# Nanobody design review: CutA from Thalassospira

An aspartate at the end of a helix is the landmark of this site on the cation tolerance protein CutA from Thalassospira. The starting nanobody meets it with CDR2, while CDR3 runs along the loop after the helix and onto neighbouring strands.

Target sequence: MVMAYVTVPDMDCARKIARSALGARLAACANILPSMTSVYEWNGEVEEASETVLLLKTEKQIFSKLQAHVLDIHPYDTPCVLEVPLGRINDGYAAWLHQQVS

Starting nanobody: QVQLVETGGGLVQPGGSLRLSCTASGYSMSYYIMNWVRQAPGKGLEWLSGIGKMGGTPYYVDSVKGRFTISRDNAKNTLYLQMNSLQPDDTAVYFCARISQGGPRHLTIYWGQGTQVTVSS

This is the structural model for those sequences.
């Protein structure tokens, strides 16, 4: 099992991407963290902005398709769609997750 | 120069169909999400539909879902809107829009000049 770590501009974007990925059976579920502060450099200046974090849970073999799907519809010119590998998970959740993306 | 040019508007009877085209120049459309937006007389902008950079995951507002189909041909640098079952409430100027976003704070929207669609008996 892996998570896709995705940063987006707001909740509406996160919901759109989540619903699209679940509808395509590329992710079993999504967790949306509604507010976080990003700190980054833009044209030589350090900026801060509010963003939303989208976590998509899927199987490792599906991740490349999920990533391509998210990149296709992500509004940023240079999106962040990262794989976070996971260790052990409880058996009932793993079985459920597998059924959602099968 | 980035340019978006809409074509295919016109006068049509209720229940009729039109196909709008938006041809891009000065850039490759394949790097950007593309949208159709309309403005009815005396009303604000309504973001109707969007489509992913490679044609995936079309989005539609409820008022047009099932009647309108967005598509793109990146090889021709062209965006399309097939409009079926047109009703008088669909009368508006239709614009294509390119969104470029360099991060959470750096959004730029490029607009076409629009094409008029008029639905009347």
């Amino acid at each position: 099992m892996v998570m896709a770590y995705v940063t987006v501009p707001d909740m509406d974007c996160a919901r759109k991407i989540a619903r699209s990925a679940l509808g395509a059976r590329l992710a079993a579920c999504a967790n949306i963290l509604p507010s976080m502060t990003s700190v980054y450099e833009w044209n030589g200046e350090v900026e801060e902005a509010s963003e939303t974090v989208l976590l998509l849970k899927t199987e490792k073999q599906i991740f490349s398709k999920l990533q391509a799907h998210v990149l296709d519809i992500h509004p940023y010119d240079t999106p962040c769609v990262l794989e976070v590998p996971l260790g052990r998970i409880n058996d009932g959740y793993a079985a459920w997750l597998h059924q959602q993306v099968s | 120069q980035v340019q978006l040019v809409e074509t295919g508007g016109g006068l049509v009877q209720p229940g009729g169909s039109l196909r709008l085209s938006c041809t891009a120049s000065g850039y490759s459309m394949s790097y950007y999400i593309m949208n159709w937006v309309r403005q009815a007389p005396g009303k604000g902008l309504e973001w109707l539909s969007g489509i992913g950079k490679m044609g995936g995951t079309p989005y539609y507002v409820d008022s047009v879902k099932g009647r309108f189909t967005i598509s793109r041909d990146n090889a021709k640098n062209t965006l399309y809107l097939q409009m079926n079952s047109l009703q008088p409430d669909d009368t508006a100027v239709y614009f294509c829009a390119r969104i470029s976003q360099g991060g959470p704070r750096h959004l730029t929207i490029y607009w076409g000049q629009g094409t008029q669609v008029t639905v009347s008996s």

All structures and binding outcomes here are computational estimates, and none has been measured. Numbering runs sequentially along each chain, without an antibody scheme, and mutations are always in the nanobody.

The aspartate is target D72, which initially hydrogen-bonds to the backbone of nanobody K53, M54 and G56. Nanobody I33 and T57 rest against target I73. In CDR3, S100 and Q101 meet target D77, while P104, R105 and H106 cover the strands around target Y40, W42 and E47.

## The edge of the target loop

S100Q is predicted to bind about as well as the starting design, which remains the current lead. The serine in CDR3 hydrogen-bonds to target D77, whereas the longer glutamine only grazes it. Nanobody T57 and Y59 gain packing against target S20 and K16 respectively, which may offset the lost bond.

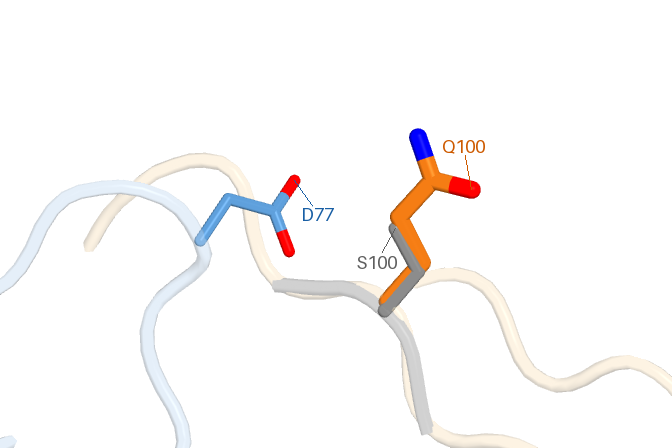
S100Q beside target D77, with the old side chain in gray, the new one in orange and target residues in blue. Each close-up shows one of several predicted models, with close polar atoms joined by dashes; the text goes by what most predictions agree on, which may be fewer bonds.

## CDR2 at the end of the helix

M54T+G56L is predicted to bind better and becomes the current lead. Threonine keeps the backbone hydrogen bond from position 54 to target D72 and adds packing and a side-chain hydrogen bond, while L56 gives up glycine's bond to that aspartate. Elsewhere, nanobody Y59 settles against target K16 and I73, and K53 loses its bond to the backbone of target Y76. A hydroxyl suits a carboxylate, but neither mutation can be credited separately.

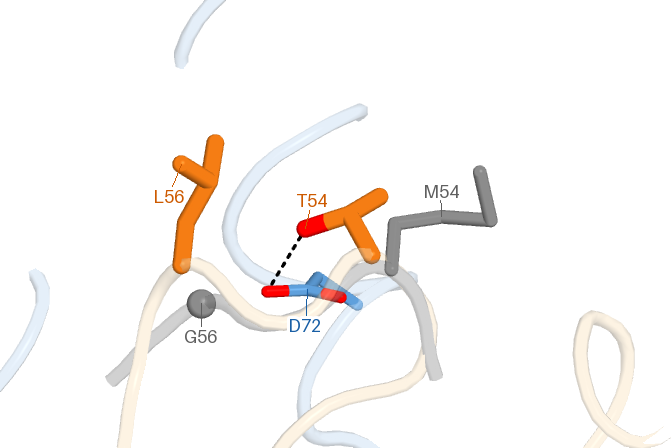
M54T+G56L next to target D72.

Adding K53R improves predicted binding again, and the current lead now carries K53R+M54T+G56L. The lysine side chain packs against target D72 and hydrogen-bonds to the backbone of target L71. Arginine loses that packing but bonds to the target backbone at L71, D72, H74 and Y76, while its own backbone still holds D72. Its broad, positive guanidinium group probably suits the carbonyls left exposed where the helix ends.

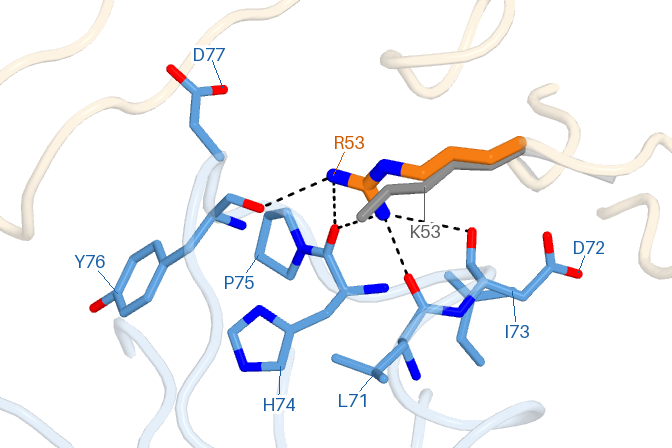
K53R with target residues L71 through D77.

## CDR3 at the aromatic patch

With G103F, the nanobody is predicted to bind worse than the current lead. Glycine makes only glancing contact with target W42. Phenylalanine packs against target Y40 and W42, but nanobody H106 stops packing against target E47, so the ring may gain its contacts by disturbing the rest of CDR3.

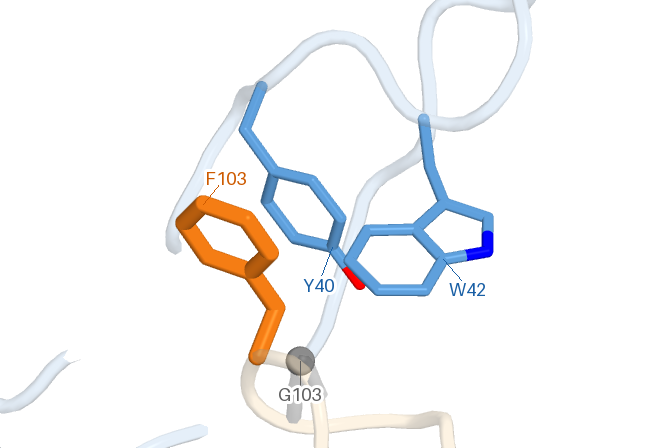
G103F beside target Y40 and W42.

## The helix and the turn beyond it

Y32D+R53L is predicted to bind far worse. In the current lead, Y32 of CDR1 just brushes target D77 and R53 bonds to the target backbone. The variant cannot be placed reliably, so its contacts are unknown. Losing arginine's donors and bringing an acid near D77 could both contribute.

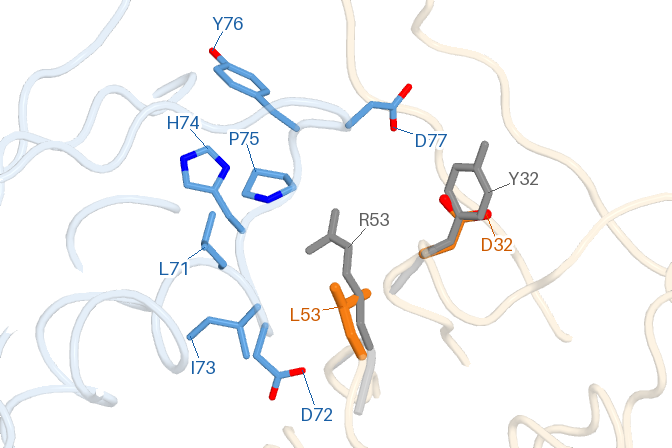
Y32D+R53L overlaid on the earlier design's pose, with target L71 through D77.

Predicted binding also falls steeply for R53S+S100F, which has no dependable pose. Serine is probably too short to span the carbonyls that arginine reaches, and phenylalanine may crowd the target loop near D77. This design cannot separate those effects.

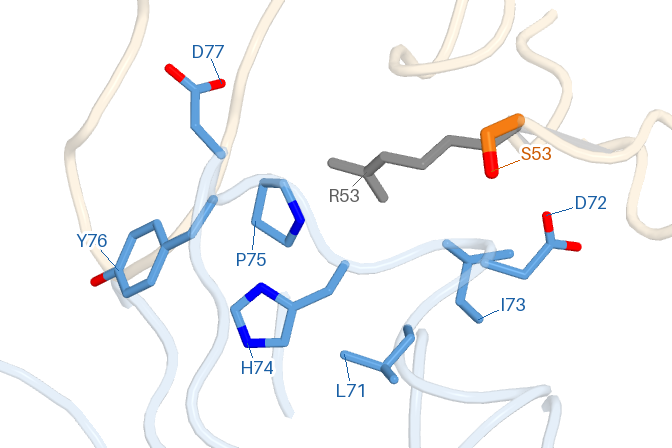
R53S, with the variant superimposed on the earlier pose beside target L71 through D77.

L56G+Y59R is predicted to bind far worse than the current lead. Position 56 hardly contacts target D72 as either leucine or glycine. Nanobody Y59, however, packs against target K16 and I73 and hydrogen-bonds to target S20, and arginine only skims these residues. The contacts point to the lost tyrosine, perhaps with repulsion from K16, although a contribution from L56G cannot be excluded.

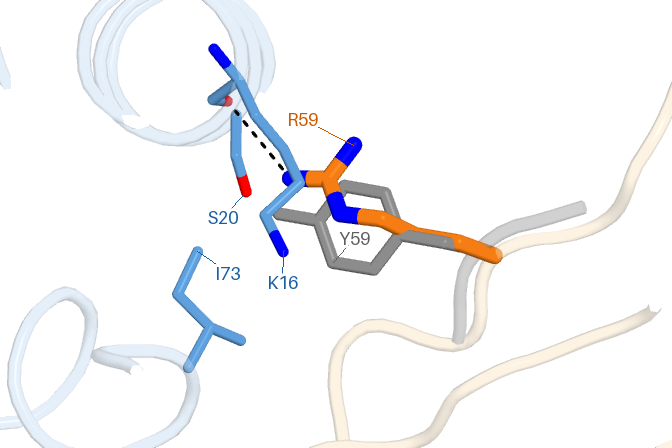
Y59R among target K16, S20 and I73.

## CDR3 on the strands

H106L weakens predicted binding. Histidine both packs against and hydrogen-bonds to target W42 and E47, while leucine retains only the packing against W42. This spot appears to need polar atoms as well as a surface to lie against the tryptophan, and an imidazole ring supplies both.

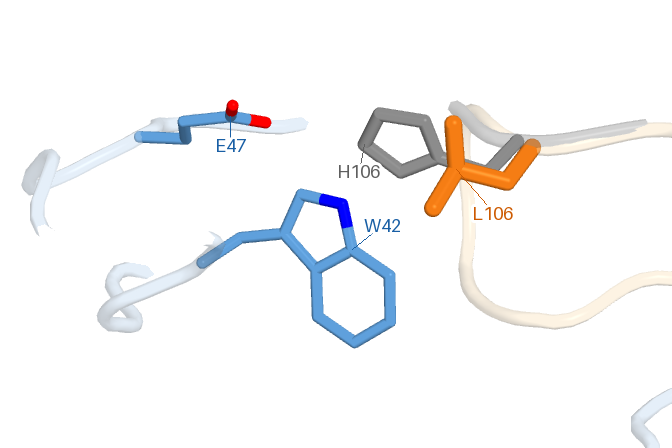
H106L beside target W42 and E47.

## CDR2 along the helix

R53T is predicted to bind far worse, and no trustworthy pose emerges. As a single mutation, it shows that replacing the arginine can be enough to cause a large drop. A short, branched threonine presumably cannot bridge the target backbone from L71 to Y76.

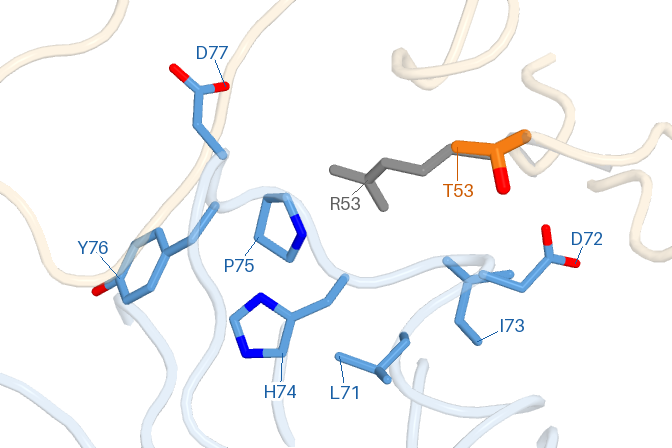
R53T laid over the earlier design's pose, with target L71 through D77.

For S28D+T54L, the prediction is worse binding than the current lead. Position 28 in CDR1 has no lasting target contact in either form. Leucine at 54 keeps the backbone bond to target D72 but loses threonine's side-chain bond and packing, and the R53 side chain loses its bond to the D72 backbone.

Nanobody L56 and T57 gain contacts with target D72, and nanobody Y32 with target D77, without making up the difference. The result fits a useful hydroxyl at 54, though the added charge at 28 may also matter.

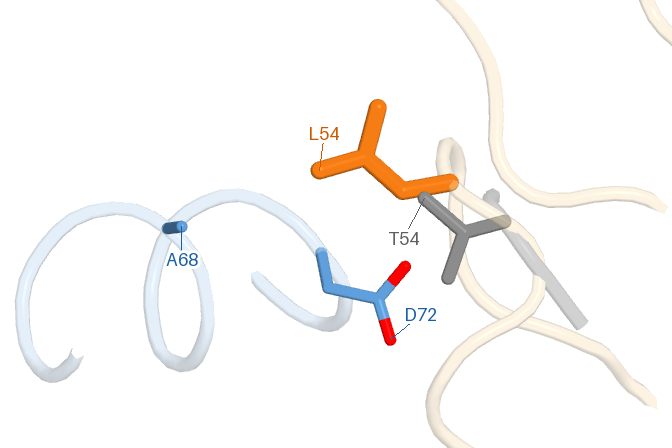
T54L near target A68 and D72.

The R53N design is predicted to bind far worse and cannot be positioned with confidence. Asparagine can donate hydrogen bonds, but it is neutral and much shorter than arginine. Polarity alone therefore seems insufficient to engage the target backbone here.

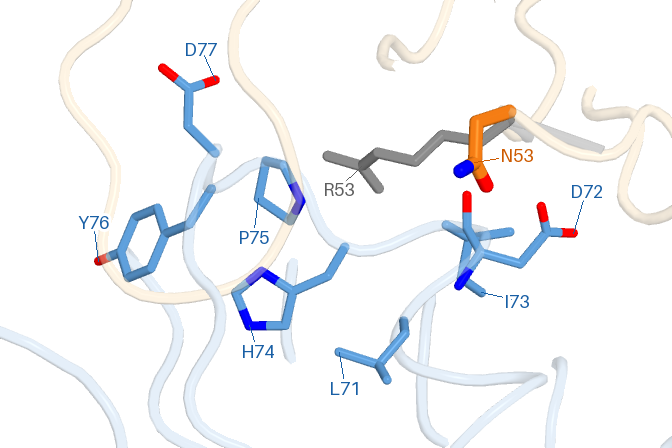
R53N superimposed on the earlier pose, alongside target L71 through D77.

Y59Q lowers predicted binding. Glutamine still packs against target K16 and adds a hydrogen bond to it, but tyrosine's packing against target I73 and bond to target S20 are gone. The likely advantage of tyrosine is that its ring spans this surface while holding a hydroxyl within reach of the serine.

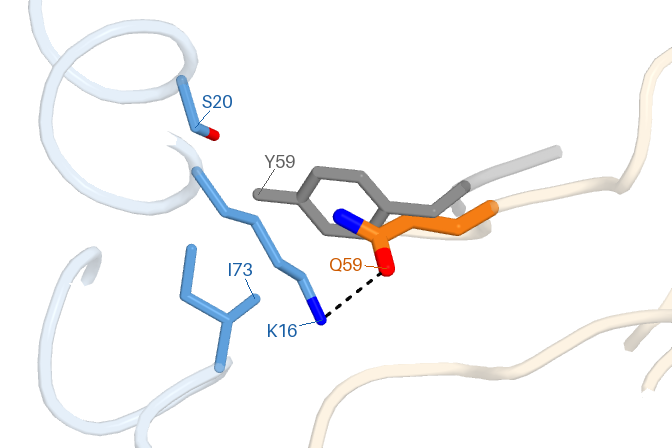
Y59Q with target K16, S20 and I73.

With R53Y, predicted binding is far worse and the pose is unresolved. Tyrosine is large, but its rigid ring and single hydroxyl probably cannot reproduce arginine's bonds to the target backbone. Together, the variants at 53 suggest a need for length, flexibility and positive charge, which lysine also offers.

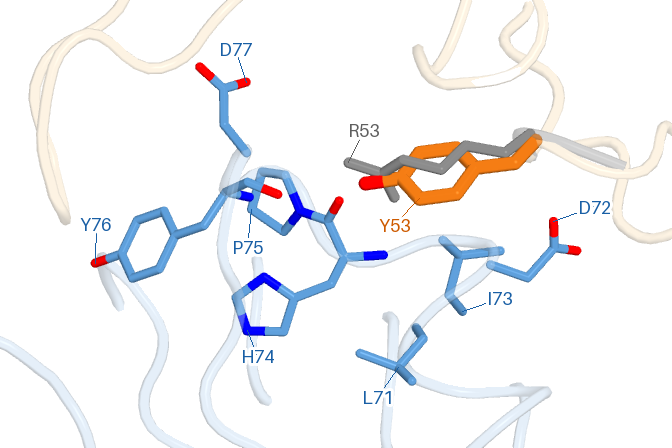
R53Y placed on the earlier design's pose, with target L71 through D77.

## CDR3 across the loop and strands

G103W is predicted to bind worse than the current lead. Like phenylalanine, tryptophan replaces glycine's faint contact with packing against target Y40 and W42, and nanobody H106 again loses its packing against target E47. The repeated pattern suggests that a bulky ring here interferes with how the loop sits.

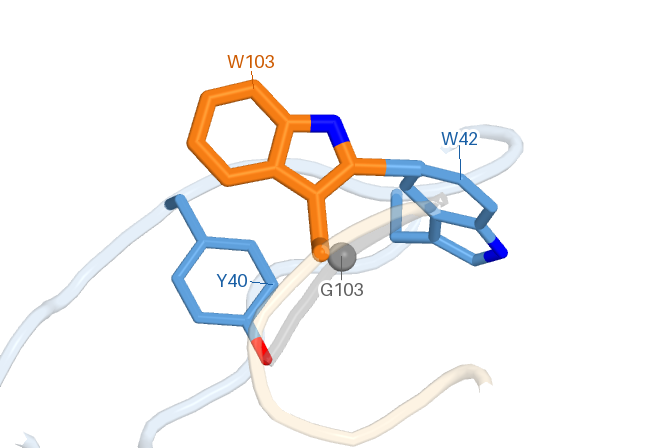
G103W beside target Y40 and W42.

Q101M is predicted to bind better and joins K53R+M54T+G56L in the current lead. Glutamine packs against target Y76, whereas methionine extends that packing to target P9 and P75. The backbone-to-backbone bond with target D77 stays and another forms with P75, although the bond to the D77 side chain is lost. A flexible, nonpolar side chain plausibly fits these proline and tyrosine rings better than an amide does.

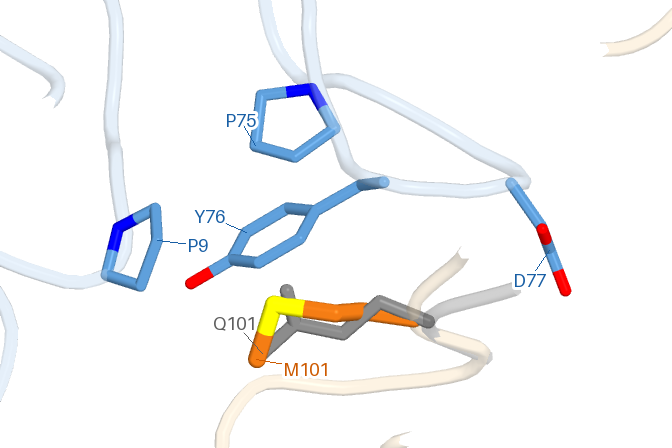
Q101M among target P9, P75, Y76 and D77.

Against this lead, S100D is predicted to bind worse. The serine now only lightly contacts target P75 and D77. Aspartate puts a negative charge close to D77, and nanobody M101 loses its backbone bond to P75. Since neutral glutamine is tolerated here in the starting design, repulsion is a likelier cause than size.

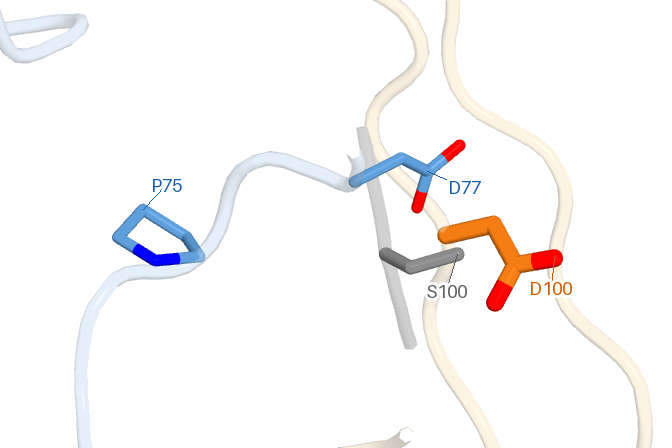
S100D near target P75 and D77.

M101Y leaves predicted binding essentially unchanged, so methionine stays. Tyrosine keeps the packing against target P9, P75 and Y76 and the backbone bonds to P75 and D77. Nanobody I33, W47 and T57 gain contacts with target P75, K16 and D72 respectively, while nanobody P104 loses its packing against target A49. The patch seems to accept either a flexible hydrophobic chain or an aromatic ring.

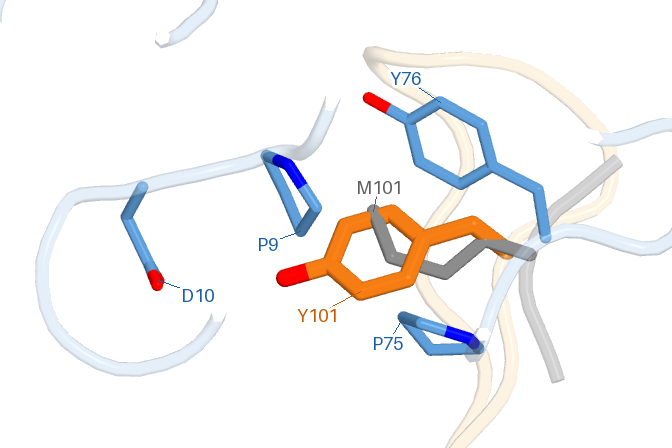
M101Y with target P9, D10, P75 and Y76.

R105W brings a large loss in predicted binding. Arginine hydrogen-bonds to the backbone of target E48 and packs against target A49. Tryptophan lies against target A49 and S50 but lacks that bond. Nanobody M101 also loses its backbone bond to target P75, and H106 its packing against target E47, suggesting that the arginine helps position much of CDR3.

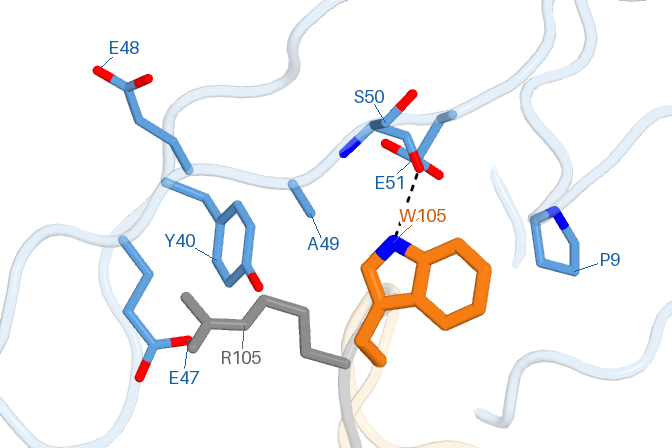
R105W with target P9, Y40 and E47 through E51.

G102M is predicted to bind worse than the current lead. Glycine sits at the fringe of target W42 and D77, and methionine adds packing against W42. The contacts do not explain the decline, though the loop may need glycine's backbone freedom.

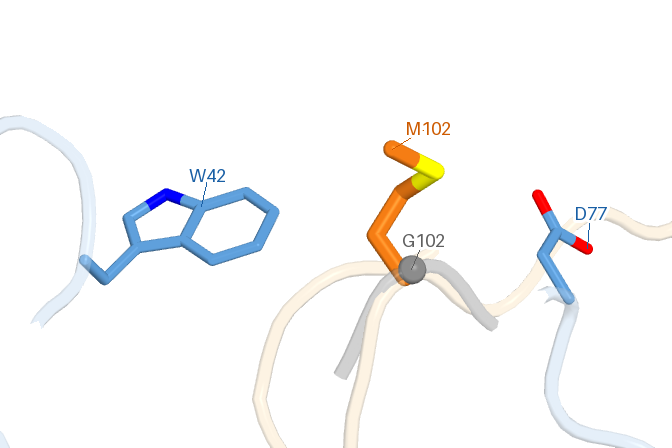
G102M near target W42 and D77.

## The whole interface

The best design overall is K53R+M54T+G56L+Q101M. It is predicted to bind far better than the starting nanobody, and its interface is modelled with confidence.

Final nanobody: QVQLVETGGGLVQPGGSLRLSCTASGYSMSYYIMNWVRQAPGKGLEWLSGIGRTGLTPYYVDSVKGRFTISRDNAKNTLYLQMNSLQPDDTAVYFCARISMGGPRHLTIYWGQGTQVTVSS

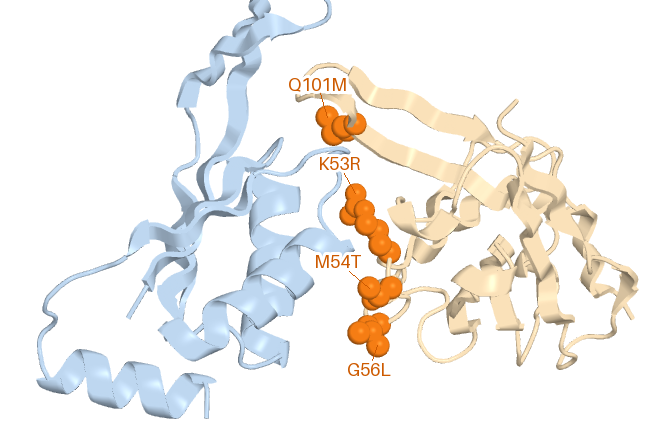
The whole final complex, with the target in pale blue, the nanobody in pale orange and side chains that differ from the start as orange spheres.

At the end of the target helix, the predictions favor arginine at nanobody position 53, bonding to the backbone of target L71, D72, H74 and Y76. Lysine does less well, and every design with a neutral replacement is predicted to bind far worse. Threonine at 54 appears to suit target D72, although it is only ever changed alongside another residue, and the value of L56 is likewise unresolved. Tyrosine is favored at 59, where it links target K16, S20 and I73.

In CDR3, the predictions favor methionine or tyrosine at 101 against target P9, P75 and Y76, arginine at 105 for the backbone of target E48, and histidine at 106 for target W42 and E47. Nanobody I33, T57 and P104 supply further packing, but their alternatives are untested. The changes to avoid are an acid at 100 beside target D77, bulky replacements for the glycines at 102 and 103, and hydrophobic substitutions that sacrifice the hydrogen bonds at 53, 105 or 106.